# Substitutions in a minibinder against a UbiC transcription regulator-associated domain

The target is a UbiC transcription regulator-associated domain protein from Holdemania.

Target sequence: MNEEVFVTRQLDQFESITQALEARGFHYTYPILNQSVIEANKLISEQLQIPIATRIFSYRKLRIVEEKPRSIEQVYIEYEKVRGIEALPLENRSLYRVLREQFGYDIRRNEEEIRIVHASEEEARLLHVAEDAEILMSTGLTYLDSVKPFEYFQIVAIPSFFKFRSVTTV

Starting binder: SLNYGGLNIIVRITRTKEDDGTIYYDIRVEVSNDDDDDDDDEEKITLVEYVRLKNASSGEVEETILEKIEKLAEELRKLL

Folding the sequences together gives this model.
């Protein structure tokens, strides 16, 4: 029985959580909470090194495994790099598999920072945890072959989800 | 959980895939007594450790991070 462990974006990229869940017969759904093309604000502009108001594909999903919410994932990518993605079926699918198969993108570098945070009111409601509960937050950048970032991500997750992932990788 | 008696923990991980397929993980573990209260009598102490792993499995990365957190937390408590 595994102890609590960290879950990183790097591990999600190279070992599909979805494939591991399917192999073990777990029930899962990944409803999309929001999908839109927005204009880059100051934070997104600074993170992706692009001008303010650049068009951004914004994608937010909730991972539900065995009828319990486990994580909320927010992704920002410059829209011109993924033009057409809004017409693809993304629900219940690995975003990285779509990026690789439909756009030919290959991840070369990933940088992330993991902290304990206190859940916002919305996060607590979506994750079914107490208001202000301690949860894990991972934020970071993904790079293709360029020194410029490709993706800016923000993930919050309950700690027990990390234990589950650790078991599935063995 | 990451709670070690009110200590603050930050983990930074960079994964790089080289052209020959080699994968490096550059890991920075930080442990501090920064709790942001208004008690001015406490000095902030921050301990940091860096480690690089080559072609490590996901389990090895996770185990290394947890070992460094425990090590630094113990060392920090000796200084308080």
């Amino acid at each position: 029985m595994n102890e609590e462990v960290f879950v990183t974006r790097q591990l999600d990229q190279f070992e599909s959580i979805t494939q591991a869940l399917e192999a073990r017969g777990f029930h899962y759904t990944y409803p999309i909470l929001n999908q839109s093309v927005i204009e880059a604000n100051k934070l997104i502009s600074e993170q992706l090194q692009i001008p303010i108001a650049t068009r951004i594909f914004s994608y937010r999903k909730l991972r539900i495994v065995e009828e319990k919410p486990r994580s909320i994932e927010q992704v920002y990518i410059e829209y011109e790099k993924v033009r057409g993605i809004e017409a693809l079926p993304l629900e219940n699918r690995s975003l990285y598999r779509v990026l690789r198969e439909q756009f030919g993108y290959d991840i070369r570098r990933n940088e992330e920072e993991i902290r304990i945070v206190h859940a916002s009111e919305e996060e607590a409601r979506l994750l079914h945890v107490a208001e202000d509960a301690e949860i894990l937050m991972s934020t970071g950048l993904t790079y293709l072959d360029s020194v410029k970032p490709f993706e800016y991500f923000q993930i919050v997750a309950i700690p027990s989800f990390f234990k589950f992932r650790s078991v599935t990788t063995v | 959980s990451l709670n070690y008696g009110g200590l603050n923990i930050i983990v930074r991980i960079t994964r790089t895939k080289e052209d020959d397929g080699t994968i490096y993980y550059d890991i920075r573990v930080e442990v501090s007594n920064d709790d942001d209260d208004d008690d001015d009598d406490e000095e902030k102490i921050t301990l940091v450790e860096y480690v690089r792993l080559k072609n490590a499995s996901s389990g090895e990365v996770e185990e290394t991070i947890l070992e460094k957190i425990e090590k630094l937390a113990e060392e920090l408590r000796k200084l308080l």

All structures and binding changes here are computed predictions, not laboratory measurements.

## Step 1: p.Arg15Glu

The starting binder is the reference until a variant beats it. What does reversing the charge at position 15, in its first strand, do?

Result: Computed binding holds level, and the reference stays. Like arginine, glutamate pairs backbones with target Asn110 and rests against Gln10. It adds packing and a hydrogen bond to target Leu11, but the binder shifts and loses contacts elsewhere, possibly cancelling any benefit.

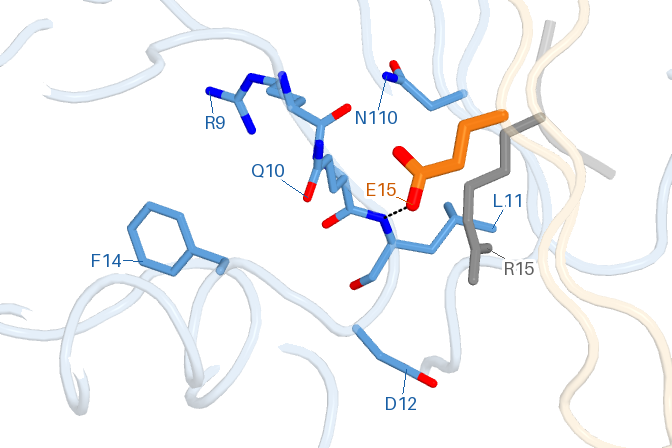
p.Arg15Glu, with the old side chain gray, the new one orange, and target residues including Gln10, Leu11 and Asn110 blue. The close-ups each come from a single predicted structure, whose polar contacts are dashed; the text goes by what most predictions agree on, which may be fewer bonds.

## Step 2: p.Ile10His

What if polar histidine replaces Ile10 in the same strand?

Result: The modelled interface is about as good, so the substitution is dropped. Isoleucine lies against target Glu113 and Arg115. Histidine hydrogen-bonds to Glu113 but leaves Arg115, apparently an even trade.

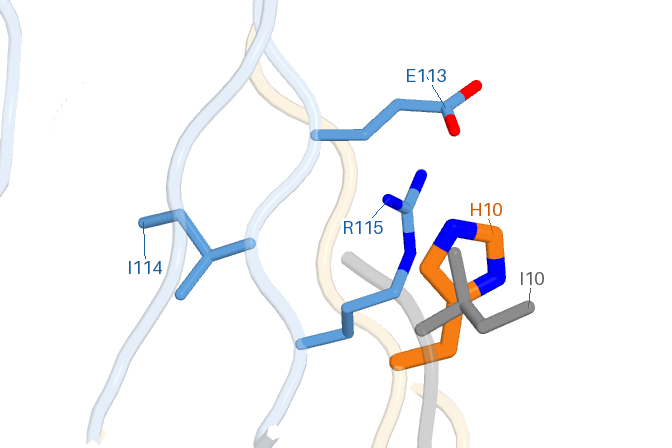
p.Ile10His beside target Glu113, Ile114 and Arg115.

## Step 3: p.Glu62Phe

How does the binder's first helix respond to phenylalanine at position 62?

Result: The predicted loss is large, and Glu62 stays. Glutamate lies against target Val5 and Leu11, hydrophobic neighbours that might seem to suit a ring. The variant cannot be placed reliably on the target, so contacts cannot explain the loss.

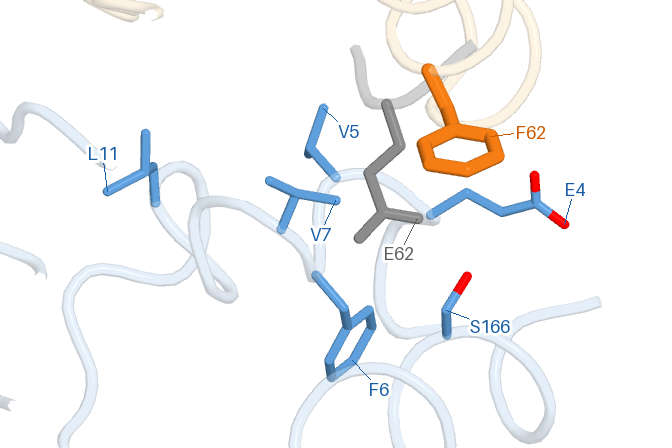
p.Glu62Phe with target Val5, Phe6 and Leu11.

## Step 4: p.Glu18Arg

Does a positive charge at strand position 18 change anything?

Result: There is no clear predicted change, and the reference stands. Both side chains only graze target Arg108, probably too lightly for their charge to matter.

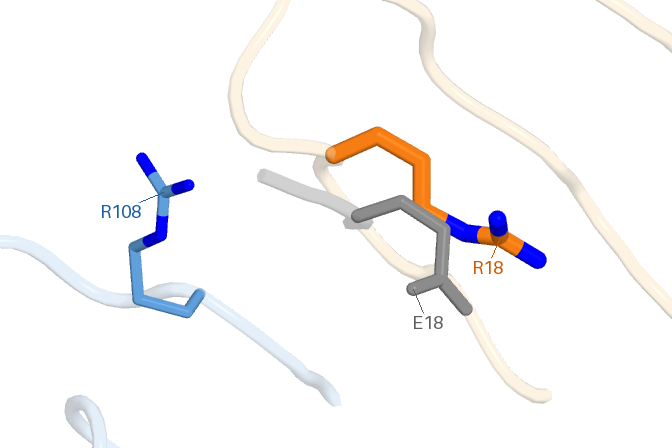
p.Glu18Arg near target Arg108.

## Step 5: p.Glu62Ala

What follows from trimming the binder's Glu62 to alanine?

Result: Computed binding is much the same, and alanine is not adopted. Position 62 loses target Val5 and Leu11 and finds no lasting partner, suggesting that glutamate's packing there is dispensable.

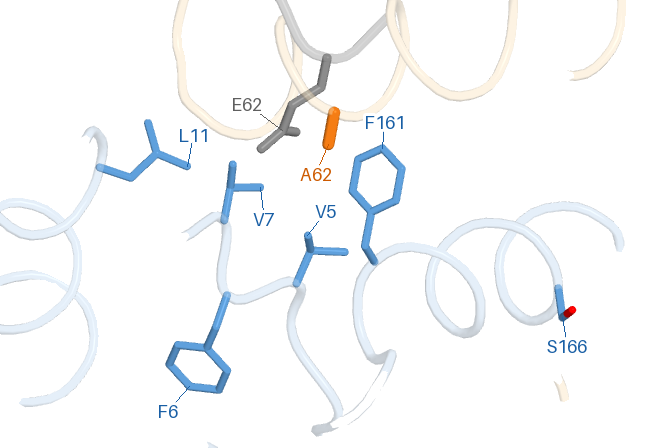
p.Glu62Ala with target Val5, Phe6 and Leu11.

## Step 6: p.Lys17Arg

Does exchanging one positive side chain for another at strand position 17 matter?

Result: Computed binding goes up, and this variant becomes the reference. Lysine lies against target Arg108 and hydrogen-bonds to it through the binder backbone. Arginine keeps those bonds, adding a salt bridge to target Asp106 and a hydrogen bond to the Ile107 backbone. Its broad guanidinium group can serve several acceptors at once, which plausibly outweighs repulsion from nearby Arg108.

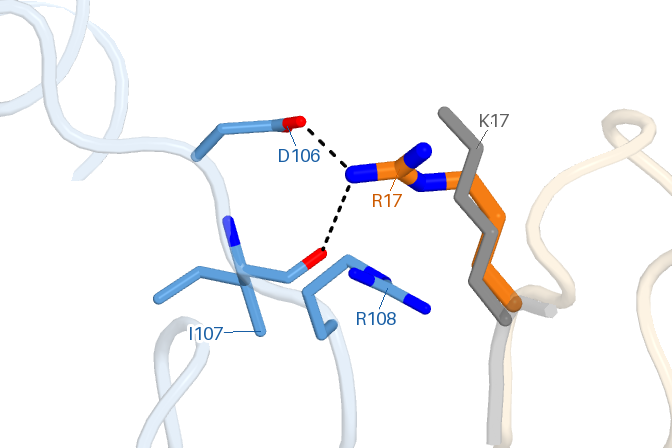
p.Lys17Arg beside target Asp106, Ile107 and Arg108.

## Step 7: p.Ser58Asp

With Arg17 carried forward, what does aspartate do at helix position 58?

Result: The modelled interface deteriorates, so Ser58 stays. Serine sits against target Leu11, whereas aspartate touches and hydrogen-bonds to Gln10 in a shifted pose. A carboxylate may be poorly suited to a site beside leucine.

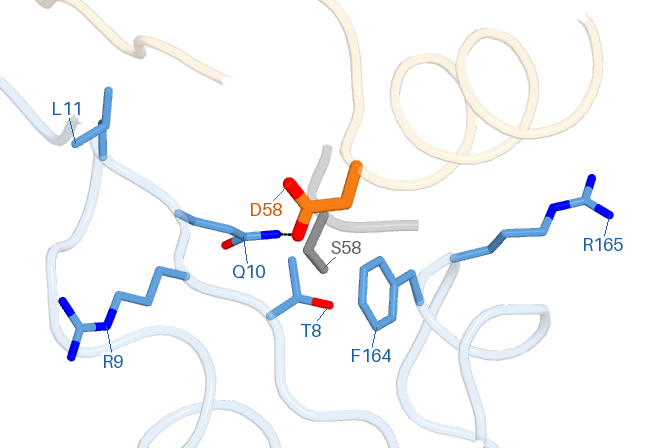
p.Ser58Asp near target Gln10 and Leu11.

## Step 8: p.Glu62Trp

How does tryptophan fare at helix position 62?

Result: The variant is about as likely to bind, by the model, and is set aside. In this reference, glutamate only brushes target Phe6 and Leu11; tryptophan settles against Ile114 and Phe162 as the binder moves. Bulk alone therefore seems not to explain step 3, although that step used a different reference.

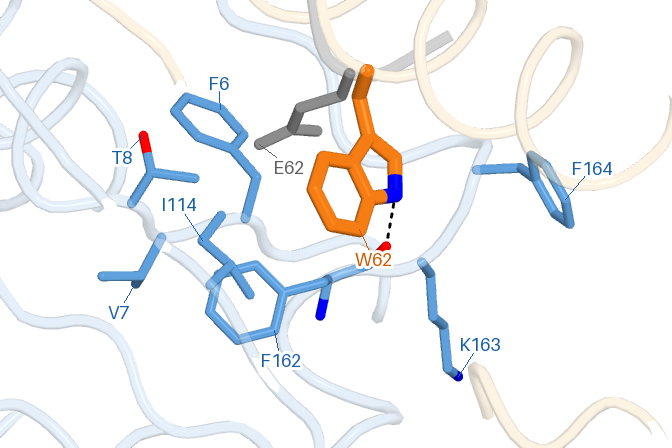
p.Glu62Trp with target Phe6, Ile114 and Phe162.

## Step 9: p.Ile13Ser

What happens when the binder's Ile13, in mid-strand, becomes serine?

Result: Computed binding goes down, and isoleucine is retained. Backbone pairing with target Glu112 survives, but packing and a hydrogen bond to target Gln10 vanish. Binder Arg15 also loses Gln10. Serine may be too small or too polar to support this arrangement.

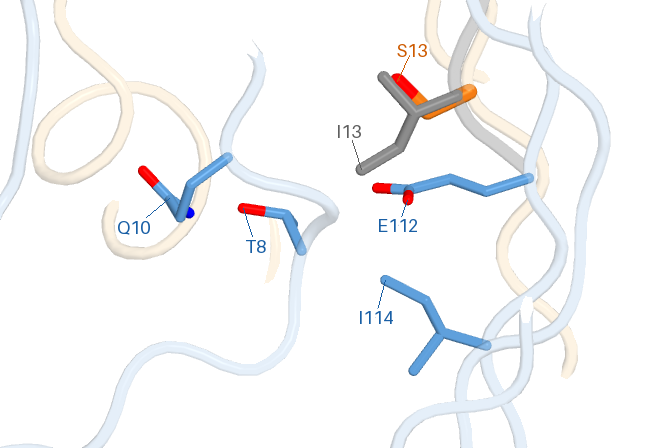
p.Ile13Ser among target Thr8, Gln10, Glu112 and Ile114.

## Step 10: p.Leu2Arg

What does arginine do in place of Leu2, in the binder's N-terminal loop?

Result: Predicted binding is essentially unchanged, as is the reference. Contact with target Arg165 gives way to a hydrogen bond to the Thr169 backbone, suggesting an adaptable loop.

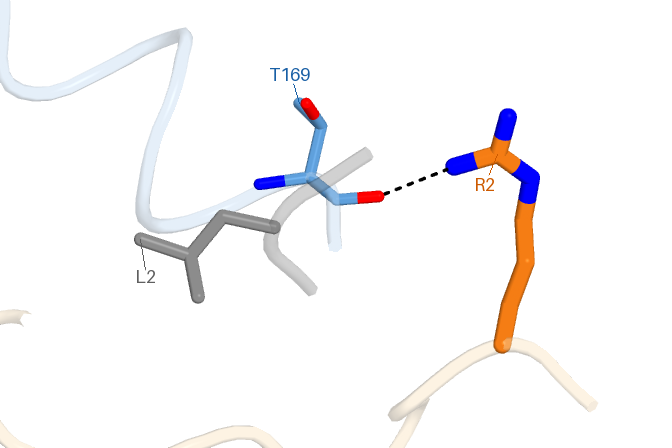
p.Leu2Arg near target Thr169, with the old binder laid onto the new pose.

## Step 11: p.Arg17Phe

What if the binder's Arg17 becomes an uncharged aromatic residue?

Result: The modelled interface holds steady, and Arg17 remains. Phenylalanine gives up the polar links to target Asp106 and Ile107 but keeps backbone pairing with Arg108, and nestles against Leu11, Phe14, Ile107 and Arg108. Binder Arg15 also gains a hydrogen bond to target Asn110 and a salt bridge to Glu112. Together these may compensate.

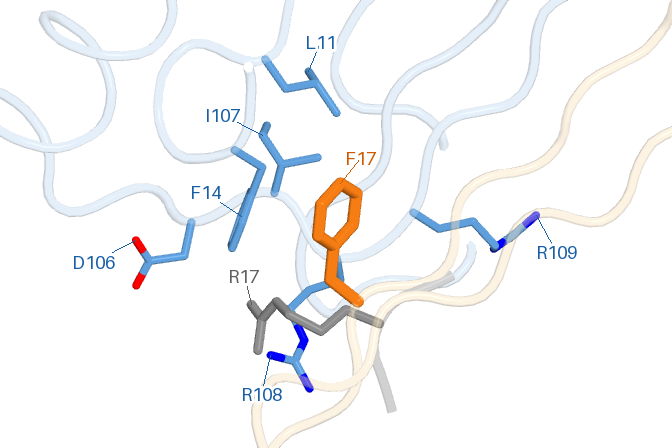
p.Arg17Phe with target Leu11, Phe14, Asp106, Ile107 and Arg108.

## Step 12: p.Ile10Val

Does removing one carbon at strand position 10 make a difference?

Result: Computed binding hardly moves, and Ile10 stays. Valine, also β-branched and well suited to strands, still meets target Glu113 and Arg115, so the extra carbon appears unnecessary.

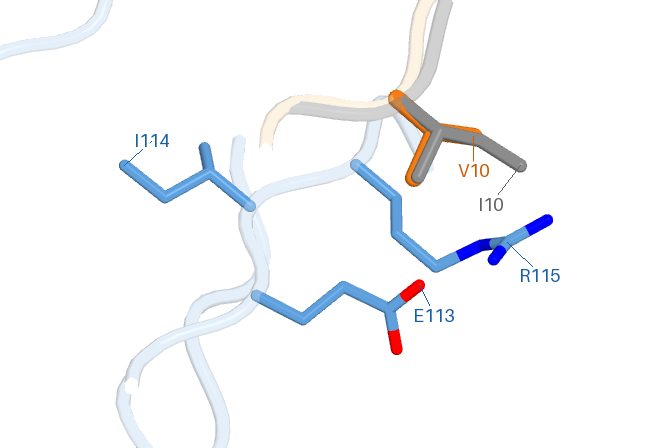
p.Ile10Val beside target Glu113, Ile114 and Arg115.

## Step 13: p.Ile13Gln

How does glutamine, longer than serine, fare at binder position 13?

Result: The variant is less likely to bind, by the model, and is discarded. Again the backbone still pairs with target Glu112 while the contacts with Gln10 disappear. Binder Thr16 newly touches target Arg109, without rescuing the design. Losses with both short and long polar residues suggest that isoleucine's hydrophobicity or branching matters.

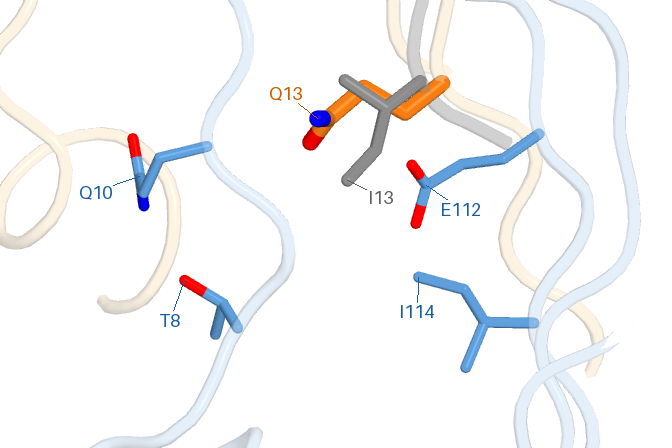
p.Ile13Gln among target Thr8, Gln10, Glu112 and Ile114.

## Step 14: p.Arg12Asn

What is the effect of neutral asparagine at strand position 12?

Result: Neither a gain nor a loss is predicted, and the reference keeps Arg12. The salt bridge to target Glu113 becomes a hydrogen bond while packing persists, so a neutral polar partner seems sufficient.

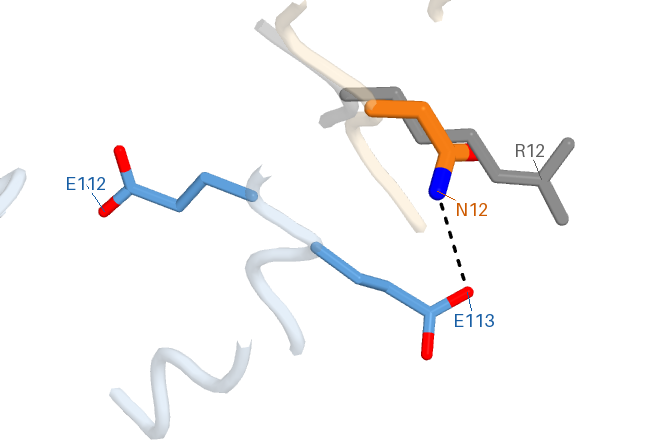
p.Arg12Asn beside target Glu112 and Glu113.

## Step 15: p.Ile9Pro

What does proline do at position 9 of the binder's first strand?

Result: The modelled interface improves, making this the reference. Isoleucine only skims target Ile114, Arg115 and Ile116, whereas proline sits against Ile116. Proline lacks a backbone NH and often disrupts strands, but here it lies just outside the stretch paired with the target. Its ring may supply hydrophobic contact and stiffen the chain.

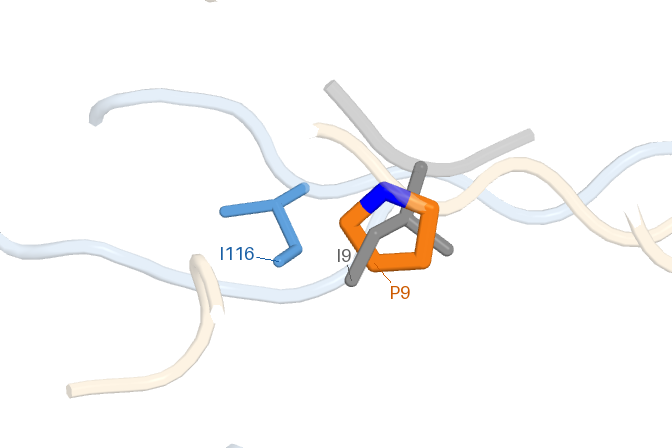
p.Ile9Pro beside target Ile116.

## The resulting design: p.Ile9Pro+p.Lys17Arg

The best design carries both retained substitutions and shows a large predicted gain over the start.

Final binder: SLNYGGLNPIVRITRTREDDGTIYYDIRVEVSNDDDDDDDDEEKITLVEYVRLKNASSGEVEETILEKIEKLAEELRKLL

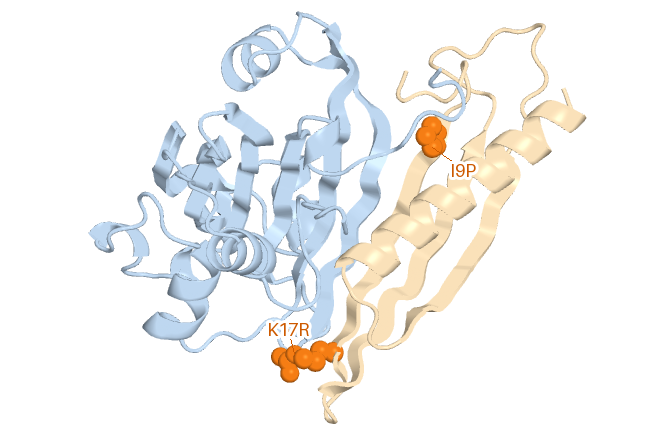
The final complex, with the target pale blue, the binder pale orange, and the Pro9 and Arg17 side chains as orange spheres.

## What this target wants

The predictions favor a binder strand whose positions 11, 13, 15 and 17 pair backbones with target Ile114, Glu112, Asn110 and Arg108. They favor proline at 9 against target Ile116, isoleucine at 13, and arginine at 17 reaching target Asp106, though phenylalanine does about as well there with different contacts.

Binder positions 2, 10, 12, 15 and 18 tolerate the alternatives tried. In the final model, binder Asp19 forms a salt bridge with target Arg108, and binder Leu66 and Ile69 meet target Phe164, but no step tests these positions.

The predictions argue against serine or glutamine at binder position 13, aspartate at 58 and, at least in the starting sequence, phenylalanine at 62.